# Minibinder design against a putative pre-16S rRNA nuclease

The target was a putative pre-16S rRNA nuclease from Acidobacteriota.

Target sequence: MARILAVDFGEKRIGLATSDASGTLATPRRTVVRKDDGDAAERLRRFCEEEEVELVIFGIPRSPEGAESPFAARIRSFAGKFAAAAGLPVVFHEETLTSDEAARRTGARRGASLDPVAAAVLLEDFLAHRAEAGKARG

Starting minibinder sequence: MIKIFKKIKEKKKDKKELFELIKEMIENGYIKDAKIEDGNLYLIDENDTVFYPKDEKPEKKKEIDYKSLVKIAKTVFKIFKELAKQ

A model of the two together, with the target as the first chain:
Amino acid sequence: MARILAVDFGEKRIGLATSDASGTLATPRRTVVRKDDGDAAERLRRFCEEEEVELVIFGIPRSPEGAESPFAARIRSFAGKFAAAAGLPVVFHEETLTSDEAARRTGARRGASLDPVAAAVLLEDFLAHRAEAGKARG
Amino acid sequence: MIKIFKKIKEKKKDKKELFELIKEMIENGYIKDAKIEDGNLYLIDENDTVFYPKDEKPEKKKEIDYKSLVKIAKTVFKIFKELAKQ
């Protein structure tokens, strides 16, 4: 099974989680302290290279047509820089990133030990979504 | 099927291969739609937008590198297919 990386982006800290060999479990990995976008993108690229990641997902709050929040735009901007450097496909997984998640990423920063767990939750939600997509074909 | 590429007819082998990969992903229910915008491939469903990151430089060169897009589409197709087997 290809290795999937979930990225929980925050202005100060970025949480990472990866899928296991079965593609059903998400394992919290680490926190990357963001110095600037270039440094963070390069550190993520190296992580992806070392772990043989083939797909990267970023959680993104639901975007209204043409009027997405500044935070969603910020995530897309960072993901674009990372993706260009890494040469990997990126998924923007729109989910109910609730006020708790959005507040955490925009200003309510939590301790570093929770960032990888948040990324694992994002990854689990994505994996469940992909499993359901195959069944929904009818 | 979704009529996503009906109007795009080119002779390039890579473009045809990309179209066939996208069609197959739609037929299998892995994605709902796809588009190419500014040389980037977007594979779209209800909650996900897959973005290929080859913004080959911040330049506005709109020439599409279909060979690169085929590689990414194949990777995504393989992964989504495997995940759907769960």
């Amino acid at each position: 099974m290809a290795r999937i990386l979930a990225v929980d982006f925050g202005e100060k800290r970025i949480g990472l989680a990866t899928s296991d060999a079965s593609g059903t479990l998400a394992t919290p990995r680490r926190t990357v302290v963001r110095k600037d976008d270039g440094d963070a993108a390069e550190r993520l690229r190296r992580f992806c290279e070392e772990e043989e990641v083939e797909l990267v997902i970023f959680g993104i709050p639901r975007s209204p047509e043409g009027a997405e929040s500044p935070f969603a735009a910020r995530i897309r901007s960072f993901a674009g820089k990372f993706a260009a450097a890494a040469g990997l496909p990126v998924v923007f997984h729109e989910e109910t990133l609730t006020s708790d998640e959005a507040a955490r990423r925009t200003g309510a920063r939590r301790g570093a030990s929770l960032d990888p767990v948040a990324a694992a939750v994002l990854l689990e939600d994505f994996l469940a979504h992909r499993a359901e997509a195959g069944k929904a074909r009818g | 099927m979704i009529k996503i590429f009906k109007k795009i007819k080119e002779k390039k082998k890579d473009k045809k291969e990309l179209f066939e990969l996208i069609k197959e992903m739609i037929e299998n229910g892995y994605i709902k739609d796809a588009k190419i915008e500014d040389g980037n491939l977007y594979l779209i469903d209800e909650n996900d937008t897959v973005f290929y990151p080859k913004d080959e430089k911040p330049e506005k060169k709109k020439e599409i590198d279909y060979k690169s897009l085929v590689k990414i589409a194949k990777t995504v197709f393989k992964i989504f297919k495997e995940l759907a087997k769960q």

Every structure and binding outcome described here was computed, and none was measured in an experiment.

## 1. N47G

The binder's loop residue Asn47 made a backbone-to-backbone hydrogen bond with target Glu94 and lay against His129. Replacing it with glycine left predicted affinity about the same, so the starting sequence remained the working design. Gly47 only grazed Glu94, while binder Leu83 picked up a contact with target Gly23. The asparagine side chain appeared dispensable.

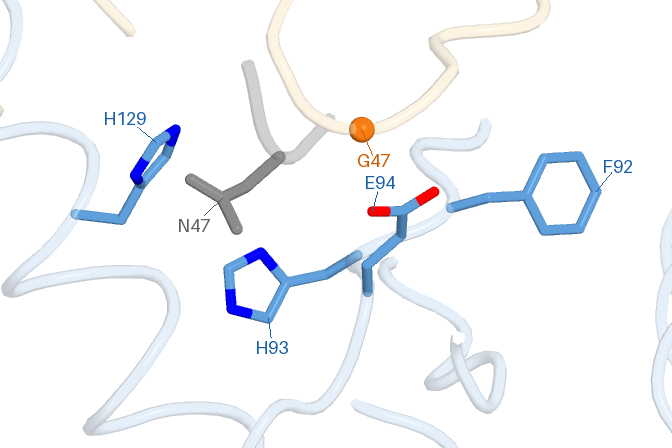
N47G near target Phe92, His93, Glu94 and His129, with the old side chain in gray, the new one in orange and target residues in blue. Each close-up shows one of several predicted models, with close polar atoms joined by dashes; the text counts only contacts that most of the models share.

## 2. E27Q and F80M

Glu27, in the binder's first helix, brushed target Arg137, and Phe80, in its second, rested on target Phe126 and Arg130. Substituting both was predicted to diminish binding. Gln27 made no stable contact, and Met80 kept both partners, but the binder shifted, losing the Asn47 bond to target Glu94 and the Asp48 contact with target Phe126. Flexible methionine may brace this surface less well than a ring, although the two substitutions were not separated.

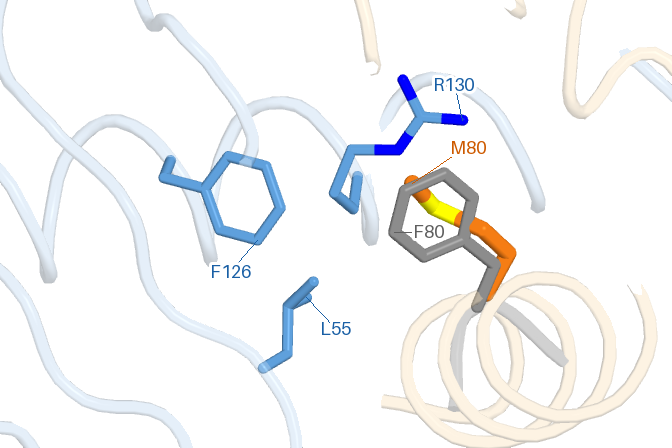
F80M beside target Leu55, Phe126 and Arg130.

## 3. F51L

Phe51, in the binder's third strand, nestled among target Gly80, Ala83, Val90 and Phe92 and formed a backbone hydrogen bond with Val90. With leucine there, predicted affinity fell sharply. No reliable binding arrangement emerged, so the new contacts could not be assessed. In this sequence context, the ring may have helped seat the strand.

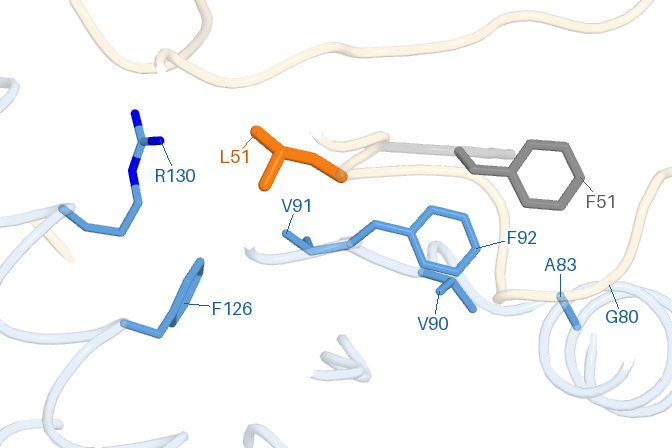
F51L laid onto the earlier design's pose, with target Gly80, Ala83, Val90 and Phe92 among the residues drawn.

## 4. D45A and N47G

Asp45, in the binder's second strand, hydrogen-bonded to target His129 and formed a salt bridge with Arg130, while Asn47 touched target Glu94 and His129. The double variant was predicted to bind worse. Ala45 and Gly47 retained only faint contacts, and the binder moved, pulling its Asp48 away from target Val91, His93 and Phe126. Since N47G alone had been neutral, losing the carboxylate at 45 was the likelier cause.

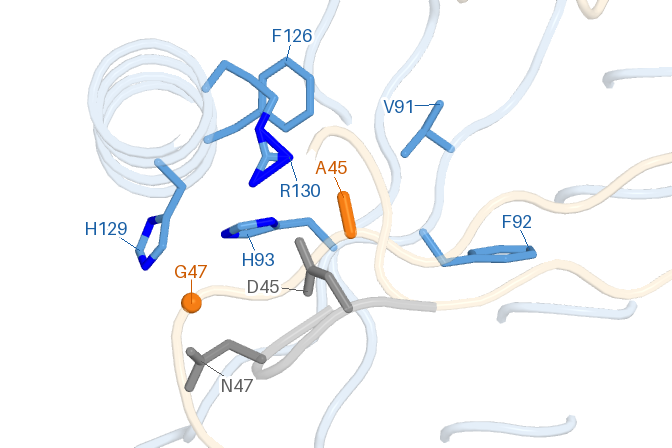
D45A and N47G near target His93, Phe126, His129 and Arg130, with the old binder laid onto the new pose.

## 5. Y30Q and Q86P

The binder's loop residue Tyr30 bonded through its backbone to target Arg130. Its terminal Gln86 hydrogen-bonded to the backbone of target Ser22 and leaned on Thr24. Predicted affinity fell for this pair. Gln30 preserved the backbone bond, whereas Pro86 had no lasting contact. Proline cannot donate a hydrogen bond, which pointed to position 86 without proving it responsible.

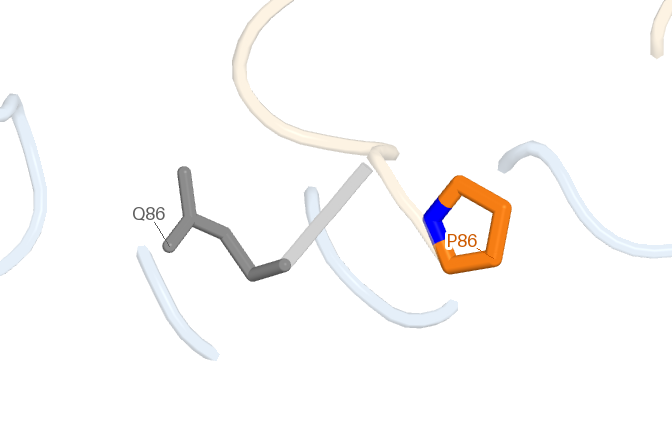
Q86P, with the old binder laid onto the new pose and no target residue close enough to draw.

## 6. E27Y

Binder Glu27, only marginally in contact with target Arg137, became tyrosine. Predicted binding was essentially unchanged, and the substitution was not kept. Tyr27 was just as loosely associated with Arg137, suggesting that this peripheral position gained little from either a negative charge or a ring.

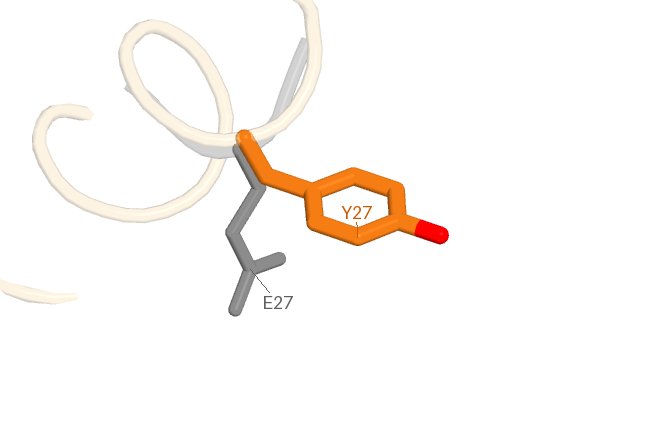
E27Y, with no target residue close enough to draw.

## 7. N47G and E59K

This variant changed binder Asn47, which met target Glu94 and His129, together with Glu59, a loop residue with no consistent target contact. The pair was predicted to boost binding and became the working design. Gly47 kept the backbone bond to Glu94 but not the His129 contact, and Lys59 stayed clear of the target. The contacts did not explain the gain. N47G alone had been neutral, so the charge reversal may have mattered, either by itself or together with the glycine.

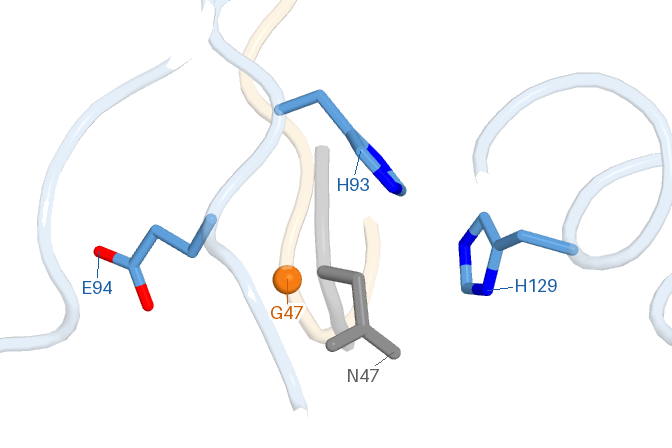
N47G near target His93, Glu94 and His129.

## 8. Q86I

In the new working design, binder Gln86 still hydrogen-bonded to the backbone of target Ser22. Isoleucine at this position was predicted to bind worse. It rested against target Thr24 but had no polar side-chain group to offer Ser22. Together with the proline variant, this suggested that the binder's tip benefits from a hydrogen-bonding side chain.

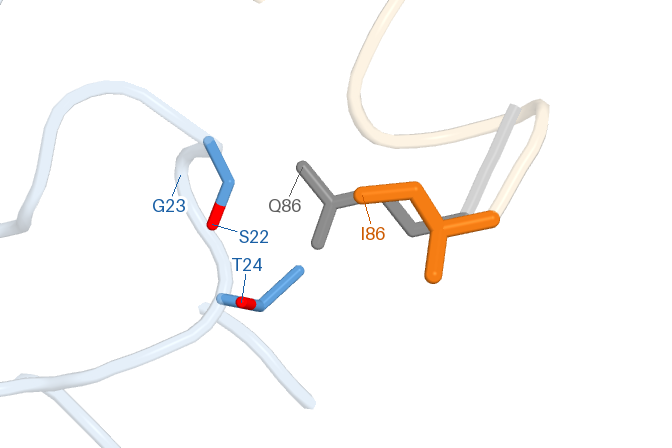
Q86I beside target Ser22, Gly23 and Thr24.

## 9. F51L

F51L was tried again, now alongside Gly47 and Lys59. Here binder Phe51 made its backbone bond to target Val90 and touched Phe92. Predicted affinity rose, and leucine joined the working design.

The binder settled into a different position, with Leu51 against target Pro89. Binder Glu46 gained a contact with target His129, and binder Asp48 gained a salt bridge with target Arg76 and a backbone bond with Phe92. The contrast with variant 3 showed a dependence on context: the glycine-containing loop may have let the strand reseat around a smaller hydrophobic side chain.

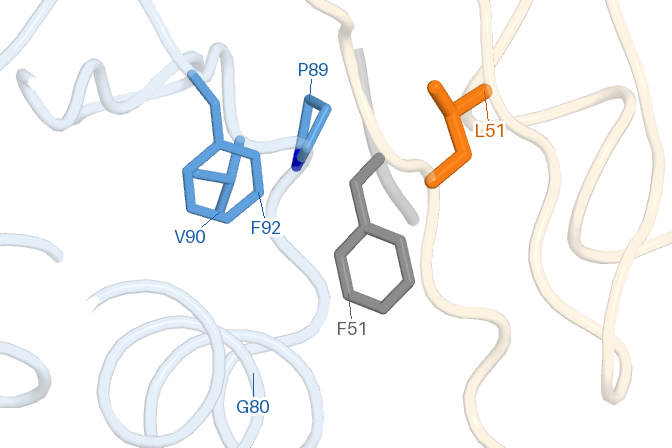
F51L among target Gly80, Pro89, Val90 and Phe92.

## 10. L51E

Binder Leu51, resting on target Pro89, was replaced with glutamate. This was predicted to diminish binding greatly. Glu51 found no stable partner, and the binder slid so that its Tyr42 met target Gly80 and Phe92 and its Leu43 paired with target Val90. Binder Asp45, Asp48 and Thr49 lost contacts with target His129, Phe92 and Val91, respectively. Burying a charge on this nonpolar patch was probably too costly.

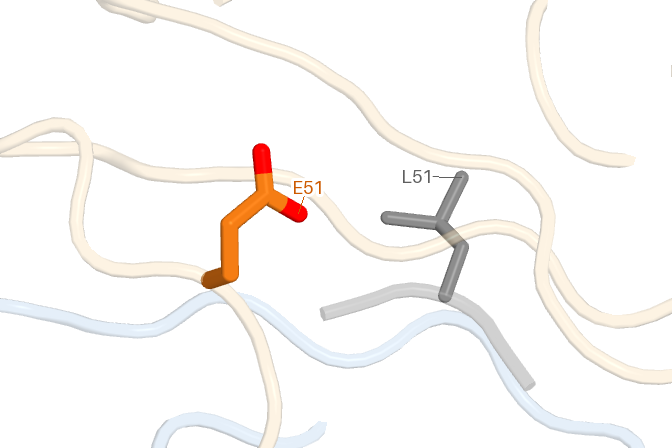
L51E, with the old binder laid onto the new pose and no target residue close enough to draw.

## 11. G47M

The binder's Gly47 lightly touched target Phe92 and Glu94. The methionine variant was predicted to bind far worse. Met47 made no persistent contact, and the binder shifted, losing the Glu46 and Asp48 interactions gained in variant 9. Glycine and asparagine both readily adopt turn conformations that most other residues find strained, so methionine may have distorted the loop.

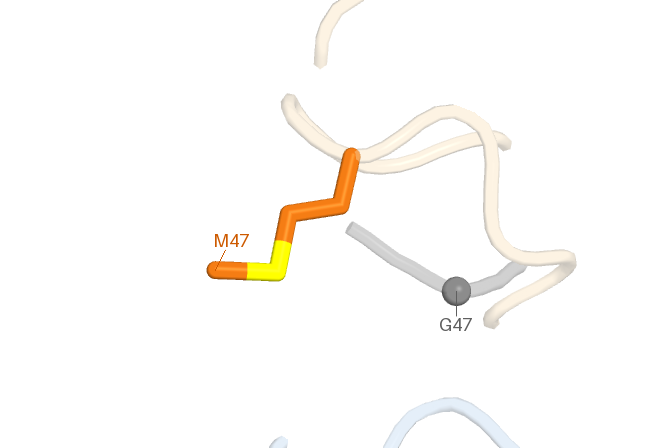
G47M, with the old binder laid onto the new pose and no target residue close enough to draw.

## 12. F80G and E82Q

In the binder's second helix, Phe80 lay against target Arg130 and Glu82 against target Met1. Predicted affinity fell steeply when both were substituted. Gln82 kept Met1 and added a hydrogen bond to the backbone of target Ala2, but Gly80 lost touch with the target. Binder Tyr30 and Asp45 also lost their bonds to Arg130, and new contacts from binder Glu46 and Asp55 did not compensate. Glycine, which removes the ring and tends to destabilize helices, was the more plausible cause, though it was not tested alone.

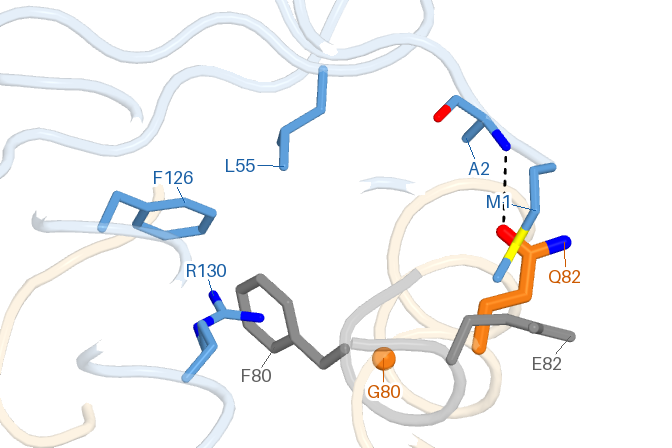
F80G and E82Q near target Met1, Ala2, Leu55, Phe126 and Arg130.

## 13. F80R and L83I

Binder Phe80 touched target Arg130, and Leu83, a helical turn away, sat among target Ile4, Phe126, Leu127 and Arg130. Changing the two together was predicted to diminish binding severely. The complex could not be modelled with confidence. Arginine would put a positive charge beside Arg130, and β-branched isoleucine might fit the hydrophobic hollow poorly, so either could have been responsible.

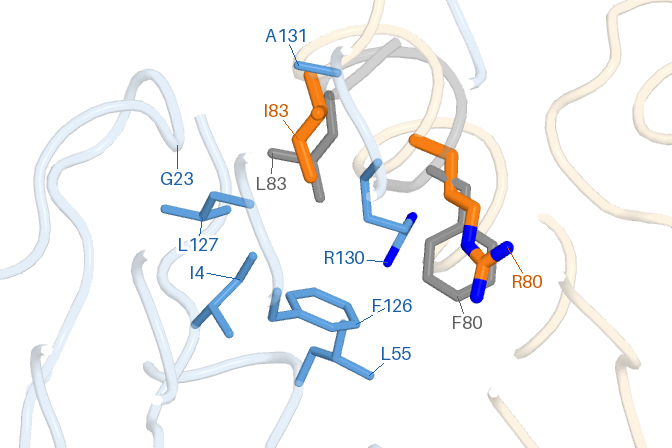
F80R and L83I near target Ile4, Phe126, Leu127 and Arg130.

## 14. N28E and D45Y

Asn28, in the binder's first helix, skimmed target Ala133 and Arg137, while binder Asp45 bonded to target His129 and Arg130. This variant was predicted to bind much worse. Glu28 remained peripheral, and Tyr45 lay against Arg130 without either polar bond. Binder Glu46 also lost target His129, and binder Leu83 lost target Leu127. As in variant 4, the result suggested a need for the salt bridge at 45, though a second substitution again left some doubt.

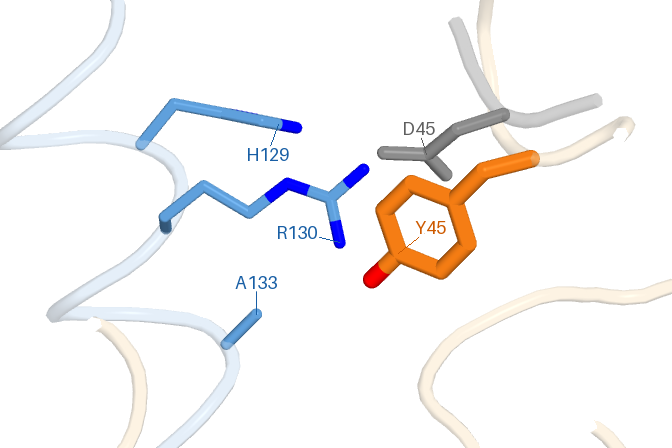
D45Y beside target His129, Arg130 and Ala133.

## 15. Y30L

Binder Tyr30, whose backbone bonded to target Arg130, became leucine. Predicted affinity held about level, and the working design kept tyrosine. Leu30 made the same bond, and binder Phe80 added a contact with target Val91. The bond had also survived with glutamine, as expected of an interaction made by the main chain.

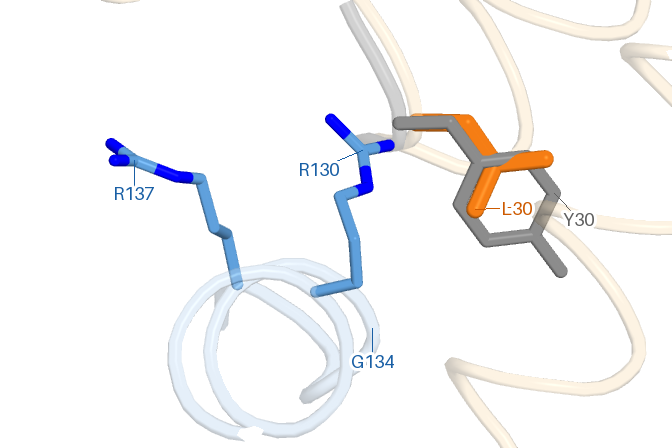
Y30L near target Arg130, Gly134 and Arg137.

## 16. Y52V

Tyr52, in the binder's third strand, pressed against target Gly80, Ala83 and Val90 in the working design. Valine was predicted to boost binding and was carried forward.

Val52 itself had no regular target contact, but its neighbors rearranged. The backbones of binder Glu46 and Gly47 bonded to target His129 and Glu94, respectively, and binder Asp48 met target Val91. Losses included the Asp45 bond and Glu46 packing with target His129, and the Asp48 salt bridge with target Arg76. A smaller, strand-favoring residue may have allowed better alignment with the target's strand.

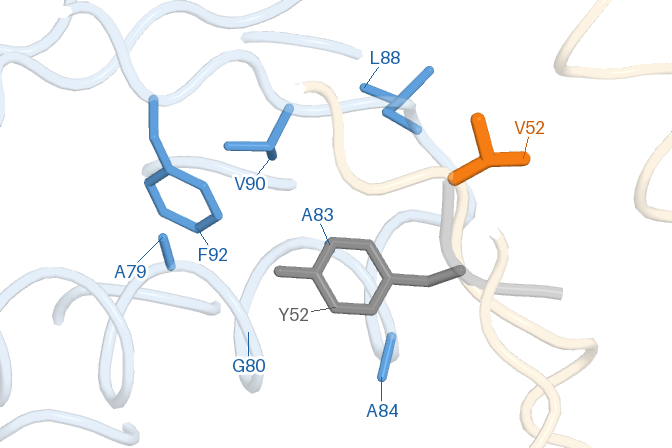
Y52V near target Gly80, Ala83, Ala84, Val90 and Phe92.

## 17. E46V

The binder's loop residue Glu46, which bonded through its backbone to target His129, was changed to valine. Predicted binding hardly moved, and the substitution was not adopted. Val46 kept the bond, suggesting that the glutamate side chain contributed little.

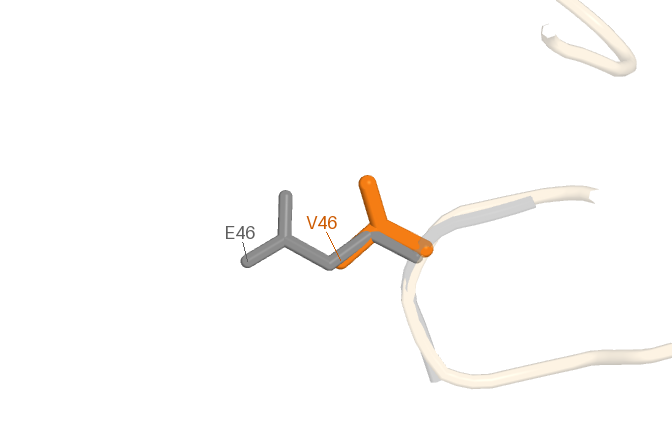
E46V, with no target residue close enough to draw.

## The resulting design and what the target favors

The best design was variant 16, carrying N47G, F51L, Y52V and E59K. It was predicted to bind far better than the starting design, with a confidently modelled interface.

Final sequence: MIKIFKKIKEKKKDKKELFELIKEMIENGYIKDAKIEDGNLYLIDEGDTVLVPKDEKPKKKKEIDYKSLVKIAKTVFKIFKELAKQ

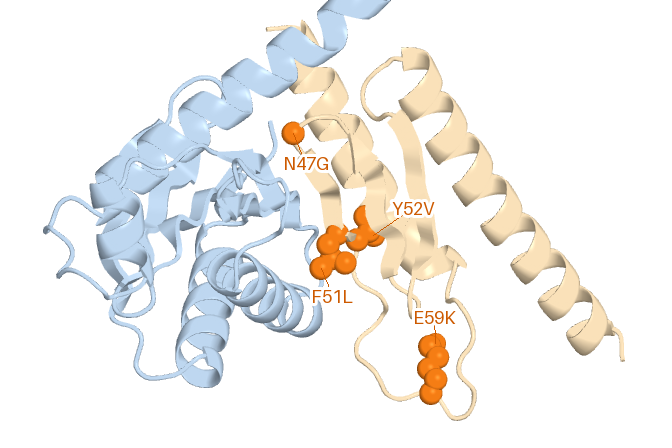
The whole final complex, with the target in pale blue, the binder in pale orange and side chains that differ from the start as orange spheres.

The predictions favored a binder that paired with the target's strand, with the backbones of binder residues 47, 49 and 51 bonding to target Glu94, Phe92 and Val90. This arrangement suited glycine at 47, a hydrophobic residue at 51 and valine rather than tyrosine at 52. Leucine at 51 helped only once Gly47 and Lys59 were present. Methionine at 47 and glutamate at 51 were strongly disfavored.

Target Arg130 was the polar hub, forming salt bridges with binder Asp45 and Asp48, and Asp48 also hydrogen-bonded to target His93 and His129. Both variants lacking Asp45 were predicted to bind worse, while Asp48 was never substituted.

The binder's second helix supplied nonpolar packing: Ile72 and Val76 on target Pro89, Ile79 near target Ile4 and Leu55, and Phe80 and Leu83 on target Phe126 and Arg130. The predictions favored keeping Phe80 and Leu83, although these were changed only in double variants, and preferred hydrogen-bonding Gln86 to a nonpolar residue beside target Ser22. Binder positions 27, 30 and 46, which touched the target lightly or through the backbone, tolerated the single substitutions tried.